# Mutations in a minibinder against a Hexamita inflata deoxyribonucleotidase

The target was the 5'-3' deoxyribonucleotidase of Hexamita inflata.

Target sequence: MKPTNNSILVDMDGTLFNFVDVFNKRLYPHNISNNLTQYDILGTQLEQSIVKAHSTIDAIFSASFYADESPHTKMITYVQNLINQFDVWFVTAPISSYHRECCVNEKRAQIQRFYGWKAAQKIIYTSEKHKVLGLYLIDDHPNIVEIQAGWKPIMVSQVWNANIHCDIRIDLRNPQVDGL

Starting minibinder: MKKIKEILKEKGYDNPNDYSWDAFDIEWKGKKQLIISVYKAEYEDDDEFTTTLFAVGAVEYEEVPSDDEVEELKDKAVELSEEEAEEVLDLLN

The predicted pose of the binder on its target:
Amino acid sequence: MKPTNNSILVDMDGTLFNFVDVFNKRLYPHNISNNLTQYDILGTQLEQSIVKAHSTIDAIFSASFYADESPHTKMITYVQNLINQFDVWFVTAPISSYHRECCVNEKRAQIQRFYGWKAAQKIIYTSEKHKVLGLYLIDDHPNIVEIQAGWKPIMVSQVWNANIHCDIRIDLRNPQVDGL
Amino acid sequence: MKKIKEILKEKGYDNPNDYSWDAFDIEWKGKKQLIISVYKAEYEDDDEFTTTLFAVGAVEYEEVPSDDEVEELKDKAVELSEEEAEEVLDLLN
Repeated sequence: MKPTNNSILVDMDGTLFNFVDVFNKRLYPHNISNNLTQYDILGTQLEQSIVKAHSTIDAIFSASFYADESPHTKMITYVQNLINQFDVWFVTAPISSYHRECCVNEKRAQIQRFYGWKAAQKIIYTSEKHKVLGLYLIDDHPNIVEIQAGWKPIMVSQVWNANIHCDIRIDLRNPQVDGL
Repeated sequence: MKKIKEILKEKGYDNPNDYSWDAFDIEWKGKKQLIISVYKAEYEDDDEFTTTLFAVGAVEYEEVPSDDEVEELKDKAVELSEEEAEEVLDLLN
């Protein structure tokens, strides 16, 4: 079973779940100070700042990181309404470390927790979301407006994408999109 | 009734990297059971895959298992029928 040109694609981290909140909480005990308000920049700055502290990366991701992500509760409800009306697929990039298997399993378990086991079979794990067929991609990543893909971007508004022009935006505090 | 590991062997799933296991504690049919869900990875290419539910099994336990005990219990899990699997999976929501 695969996504089609009519599928609604939905990101997980930063869209359904608060990656930055859990990451910051786990980063704090390691005395690493950084501004985690921009997800892509945060990833780049984190890699540069903790390349010398490999045990810190292990500590952050080795203890059920993705299972502990808090939901964006109103977005969880909004996407349940999409599942009831459309062919919804989740599209997510797993971490590329030796914690990859735990990441995949924990992300699947979270979808099962909120949407059930049938929805949990509709997750595409990839770092190359442009290759996935769909009508829309709902995602917080600033690059989704630049990527050439078959889907049209719907940007989840976050501080790290506030200056990016996107025709369609979703506010996590009141999720709605005309026609969806 | 076949054990989950026997089913994997019969289907030729010899590479453990091609599948993964989720385990859930539940009370079902009046007994404490560990429900084992086995997923197979389905690759489109090197960077893109999904996981598809392959089998669901159950095994009884008396005391809440440790992580090591969960691994041992996986060896004893017996496949559920399709109807039983859907019933228990719906209960885990």

All structures and changes in binding described here were predicted by computer rather than measured.

1. L89F, in the binder's third helix, was predicted to be harmful, so the starting design remained the running best. The leucine had rested against target W117, and the phenylalanine kept that contact while also reaching target Q112. Elsewhere, however, binder S20 and D22 lost their hydrogen bond and salt bridge to target R108, and binder Y39 lost its hydrogen bond to Q112. The larger ring may have been accommodated at the expense of this polar network.

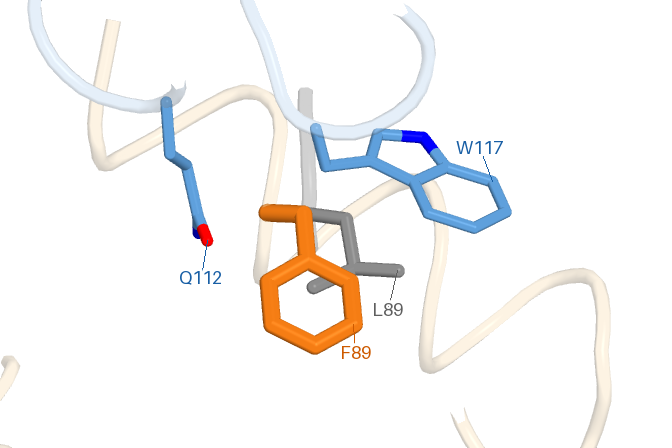
L89F beside target Q112 and W117, with the old side chain in gray, the new one in orange and target residues in blue. Only one of the repeated predictions is pictured each time, with dashes for its possible hydrogen bonds; the text counts only contacts that most of the models share.

2. E44R reversed a charge in a binder loop and brought a large predicted loss. The glutamate had formed a salt bridge with target K2, whereas the arginine found no lasting partner, and the hydrogen bond from binder Y39 to target Q112 also disappeared. Replacing an acid with a base near a lysine probably explained much of the damage, and E44 was retained.

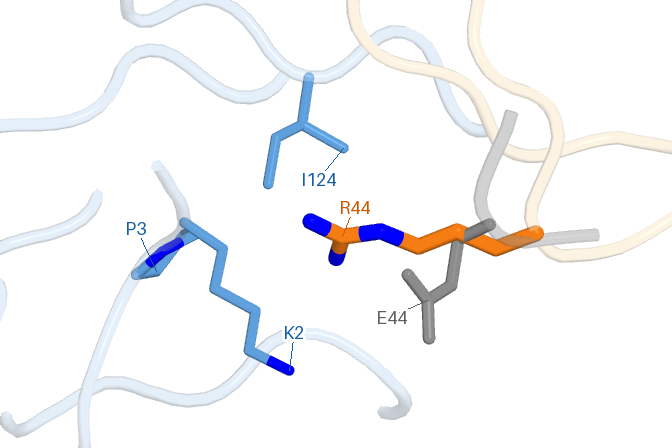
E44R with target K2, P3 and I124.

3. With D90I, in the third helix, predicted binding was essentially unchanged, and the mutation was not kept. The aspartate's hydrogen bond to target W117 gave way to a glancing contact from the isoleucine. Binder E86 also came away from W117, while binder D47 settled against target T126. The hydrogen bond seemed either dispensable or offset by the new contact.

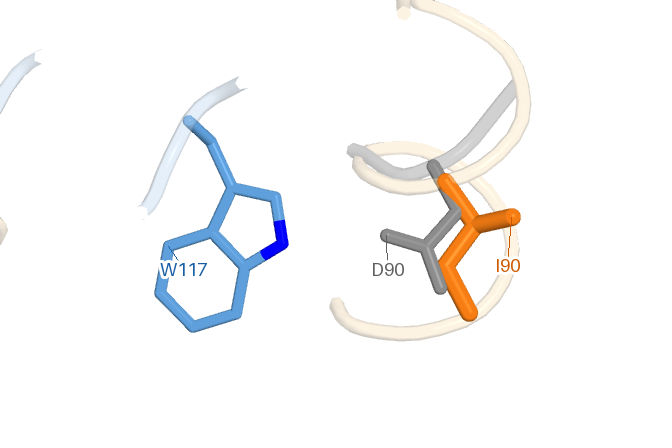
D90I with target W117.

4. The modelled interface deteriorated sharply with L53F, in the third strand, and the design was dropped. The leucine had lain against target W117 and Q121, with a backbone hydrogen bond to Q121. The mutant could not be placed reliably on the target, so there were no new contacts to interpret. One plausible reading was that the site had room for a branched aliphatic side chain but not for a rigid ring.

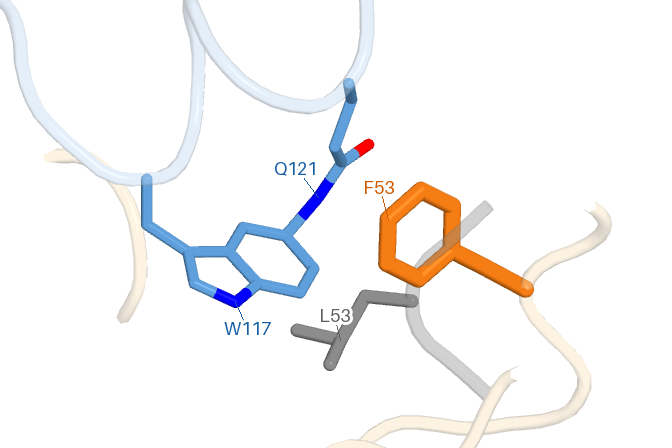
L53F with target W117 and Q121.

5. D45N removed a charge from a binder loop and was predicted to be harmless, leaving the running best as it was. The aspartate had only grazed target K131, and the asparagine made no persistent contact. Those opposite charges had apparently been too loosely associated to matter much.

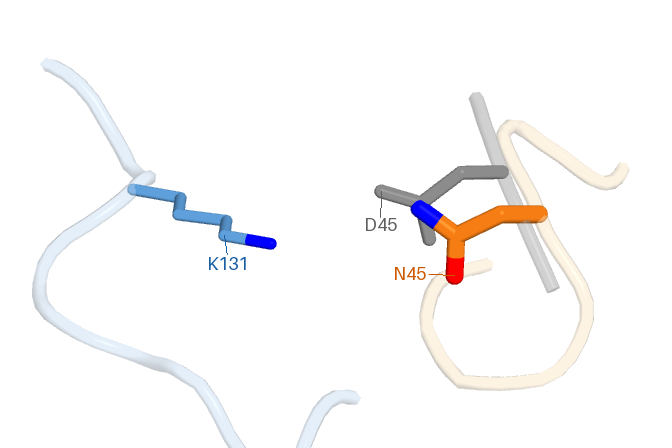
D45N with target K131.

6. A41K, in the second strand, improved predicted binding, and this design became the running best. The alanine had not engaged the target, but the lysine formed a salt bridge with E101 on a target helix. Binder D47 also gained a close contact with target T126. The long, positively charged side chain presumably helped by reaching an acid that a methyl group could not use.

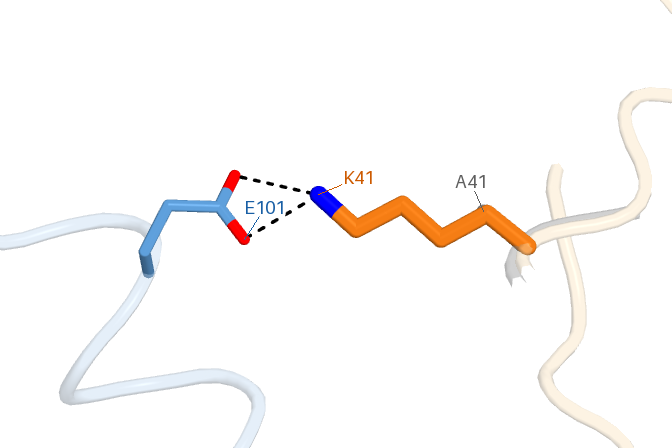
A41K with target E101.

7. On the A41K background, F24Y in the first strand had a neutral predicted effect and was not carried forward. Both rings leaned on target Q112, and the tyrosine added a hydrogen bond to it. Polar groups must give up bonds to water in order to pair with each other, which may be why the addition brought no clear benefit.

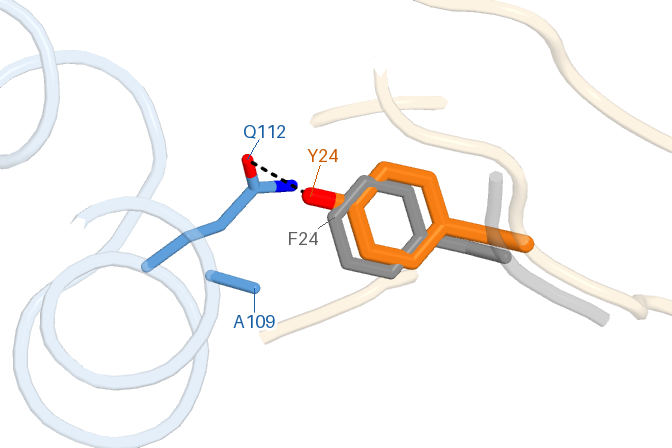
F24Y with target A109 and Q112.

8. N93W, at the binder's C-terminus, left predicted binding about level with the running best and was set aside. The asparagine had brushed target Q112, R113, G116 and W117. The tryptophan made firmer contact with R113, but binder S20 lost its hydrogen bond to target N105. These changes may have cancelled, or a contact at the end of the chain may simply have counted for little.

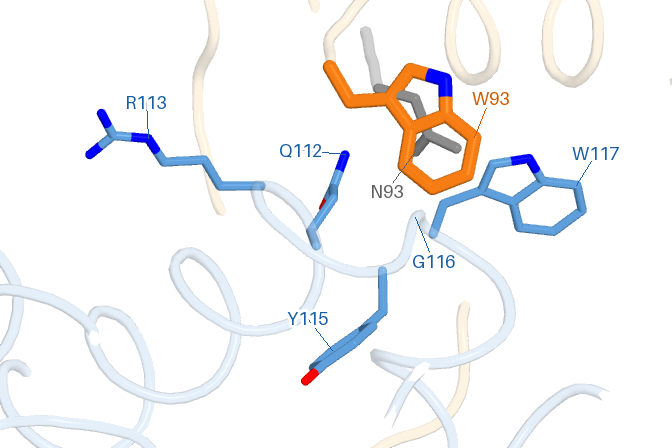
N93W with target Q112, R113, G116 and W117.

9. D47H, in the loop before the third strand, gave neither a predicted gain nor a loss, and the aspartate stayed. It had nestled against target T126 and S127 and hydrogen-bonded to both, but had also sat near the like charge of target E128. The histidine made only a backbone hydrogen bond to T126, and binder D45 now lay close to E128. Why losing the aspartate's interactions cost so little was not evident from the contacts.

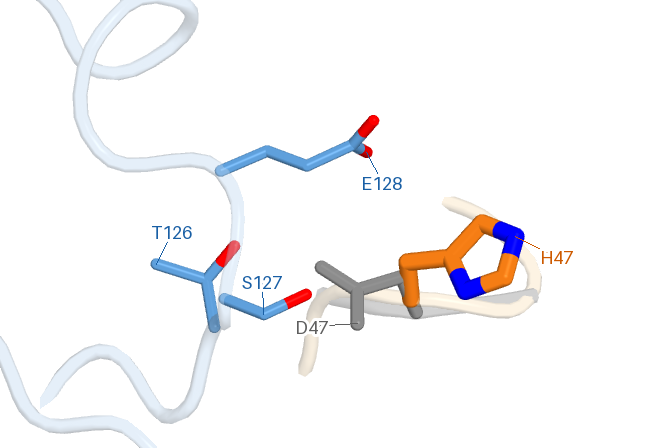
D47H with target T126, S127 and E128.

10. Predicted binding was about the same after E48F, in the same loop, so the running best stood. The glutamate had lain across target I124 and T126, and the phenylalanine covered these and extended to target K131 and V132. Binder D45 gained a salt bridge with K131. Binder D47 exchanged its close fit against T126 and S127, and a hydrogen bond to T126, for a salt bridge with target R100 and a backbone hydrogen bond to T126. The loop seemed to have found a different but equivalent arrangement.

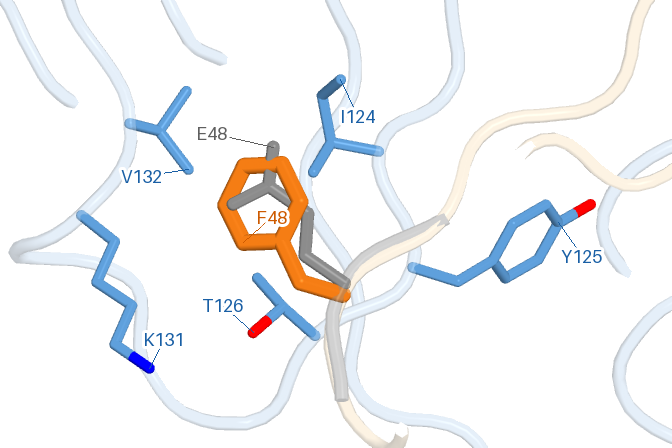
E48F with target I124, T126, K131 and V132.

11. T50L, in the third strand, was predicted to be harmless but no help, and was not adopted. The threonine had touched target I124, and the leucine touched both I124 and target W89. A nonpolar side chain suited these neighbours chemically, but the wider contact apparently added little.

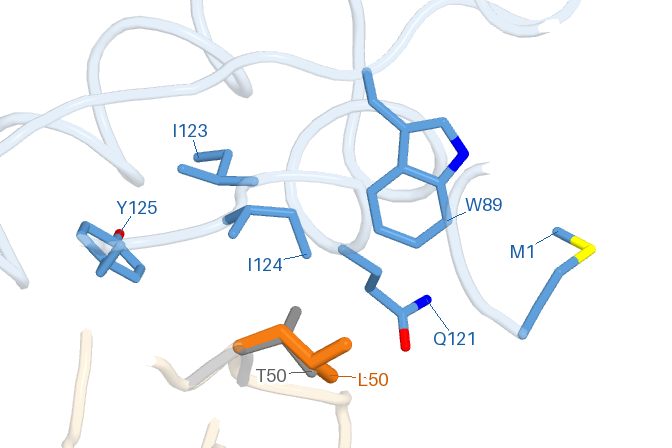
T50L with target W89, I124 and surrounding residues.

12. E48G, in the loop before the third strand, greatly reduced predicted binding and was rejected. Glycine gave up the contacts with target I124 and T126, and the binder shifted on the target. The salt bridges from binder K41 to target E101 and from binder E44 to target K2 broke, and binder D47 no longer rested on T126. Since phenylalanine had been tolerated here, the position probably needed bulk more than charge, whether to cover the target strand or to restrain the loop.

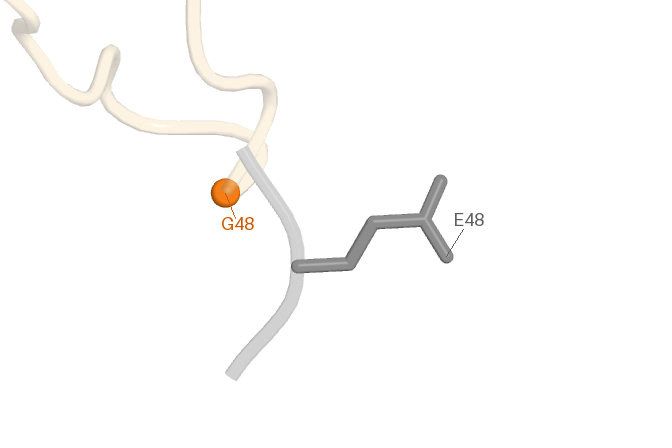
E48G, with the earlier binder superimposed on the new pose and no target residue near enough to draw.

13. The modelled interface fared about equally well with F24M, in the first strand, and the running best kept its phenylalanine. Methionine lay against target Q112 as the ring had. Together with the tyrosine result, this suggested that a sizeable, mostly nonpolar side chain sufficed, aromatic or not.

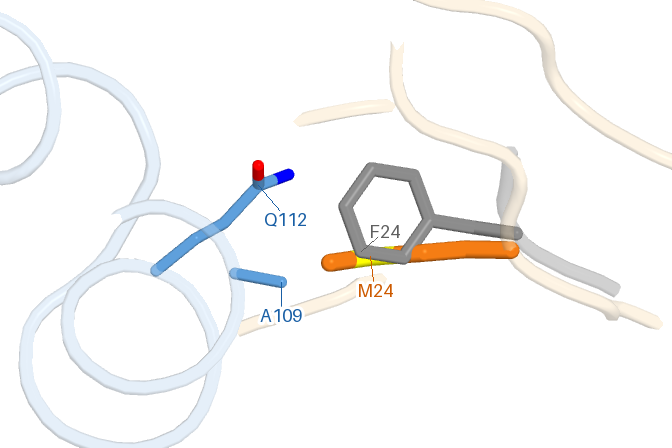
F24M with target A109 and Q112.

14. N15D, in a binder loop, had no appreciable predicted effect and was not retained. Neither residue held a contact with the target. Binder S20 lost its hydrogen bond to target N105, as it had with N93W, again suggesting that this bond was expendable.

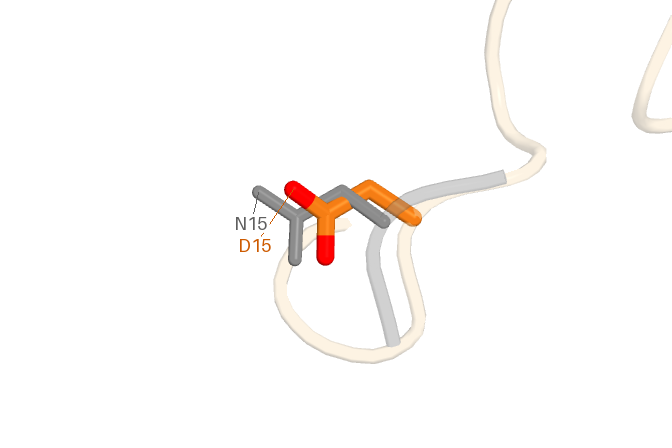
N15D, with no target residue near enough to draw.

15. K41R, in the second strand, left predicted binding effectively unchanged, so the lysine was carried forward. Arginine preserved the salt bridge with target E101. What seemed to matter was a positive charge on a long side chain, more than the shape of the charged group.

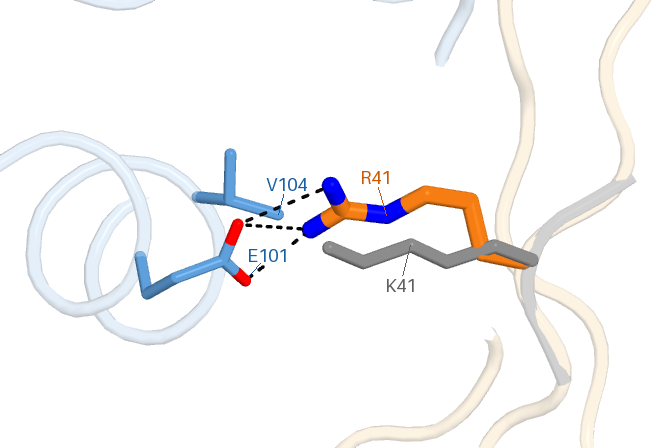
K41R with target E101 and V104.

16. D22N, in the first strand, produced a predicted gain and became part of the running best. The aspartate had formed a salt bridge with target R108. The asparagine held R108 through a hydrogen bond and also bonded to the backbone of target N105, while binder S20 lost its own bond to N105. An amide can donate as well as accept hydrogen bonds, unlike a carboxylate, and the link to the target backbone may have outweighed the lost charge pairing.

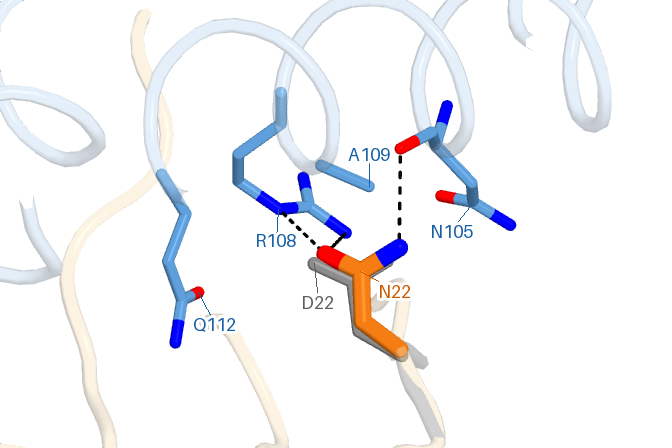
D22N with target N105, R108, A109 and Q112.

The best design overall carried A41K and D22N. Its predicted binding was greatly improved over the start, and its interface was modelled with confidence.

Final sequence: MKKIKEILKEKGYDNPNDYSWNAFDIEWKGKKQLIISVYKKEYEDDDEFTTTLFAVGAVEYEEVPSDDEVEELKDKAVELSEEEAEEVLDLLN

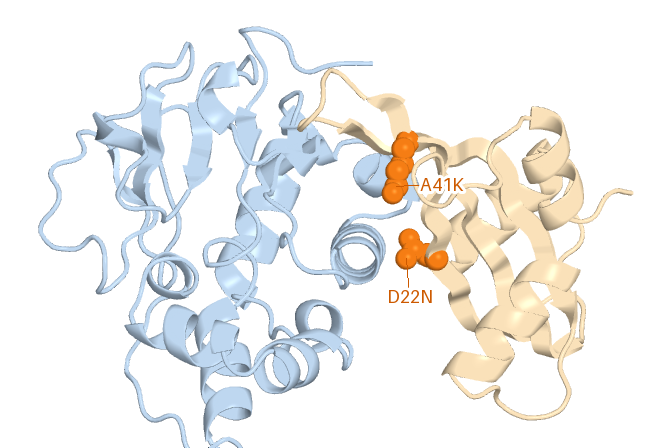
The whole final complex, with the target in pale blue, the binder in pale orange and the side chains introduced by A41K and D22N as orange spheres.

The predictions favored a binder whose third strand paired with the target, backbone to backbone, between binder F49 and target Y125. Around that pairing, the most sensitive binder positions tested were 53, where leucine fitted against target W117 and Q121; 48, where either glutamate or phenylalanine covered target I124 and T126; and 44, where an acid met target K2. Along the target helix, they favored a long basic side chain at binder position 41, facing E101, and a neutral amide at position 22, bridging R108 and the backbone of N105.

The changes to avoid, on these predictions, were phenylalanine in place of binder L53 or L89 beside target W117, charge reversal at position 44, and glycine at position 48. Binder positions 15, 24, 45, 47, 50, 90 and 93 tolerated the substitutions tried, but added contacts there did not improve predicted binding.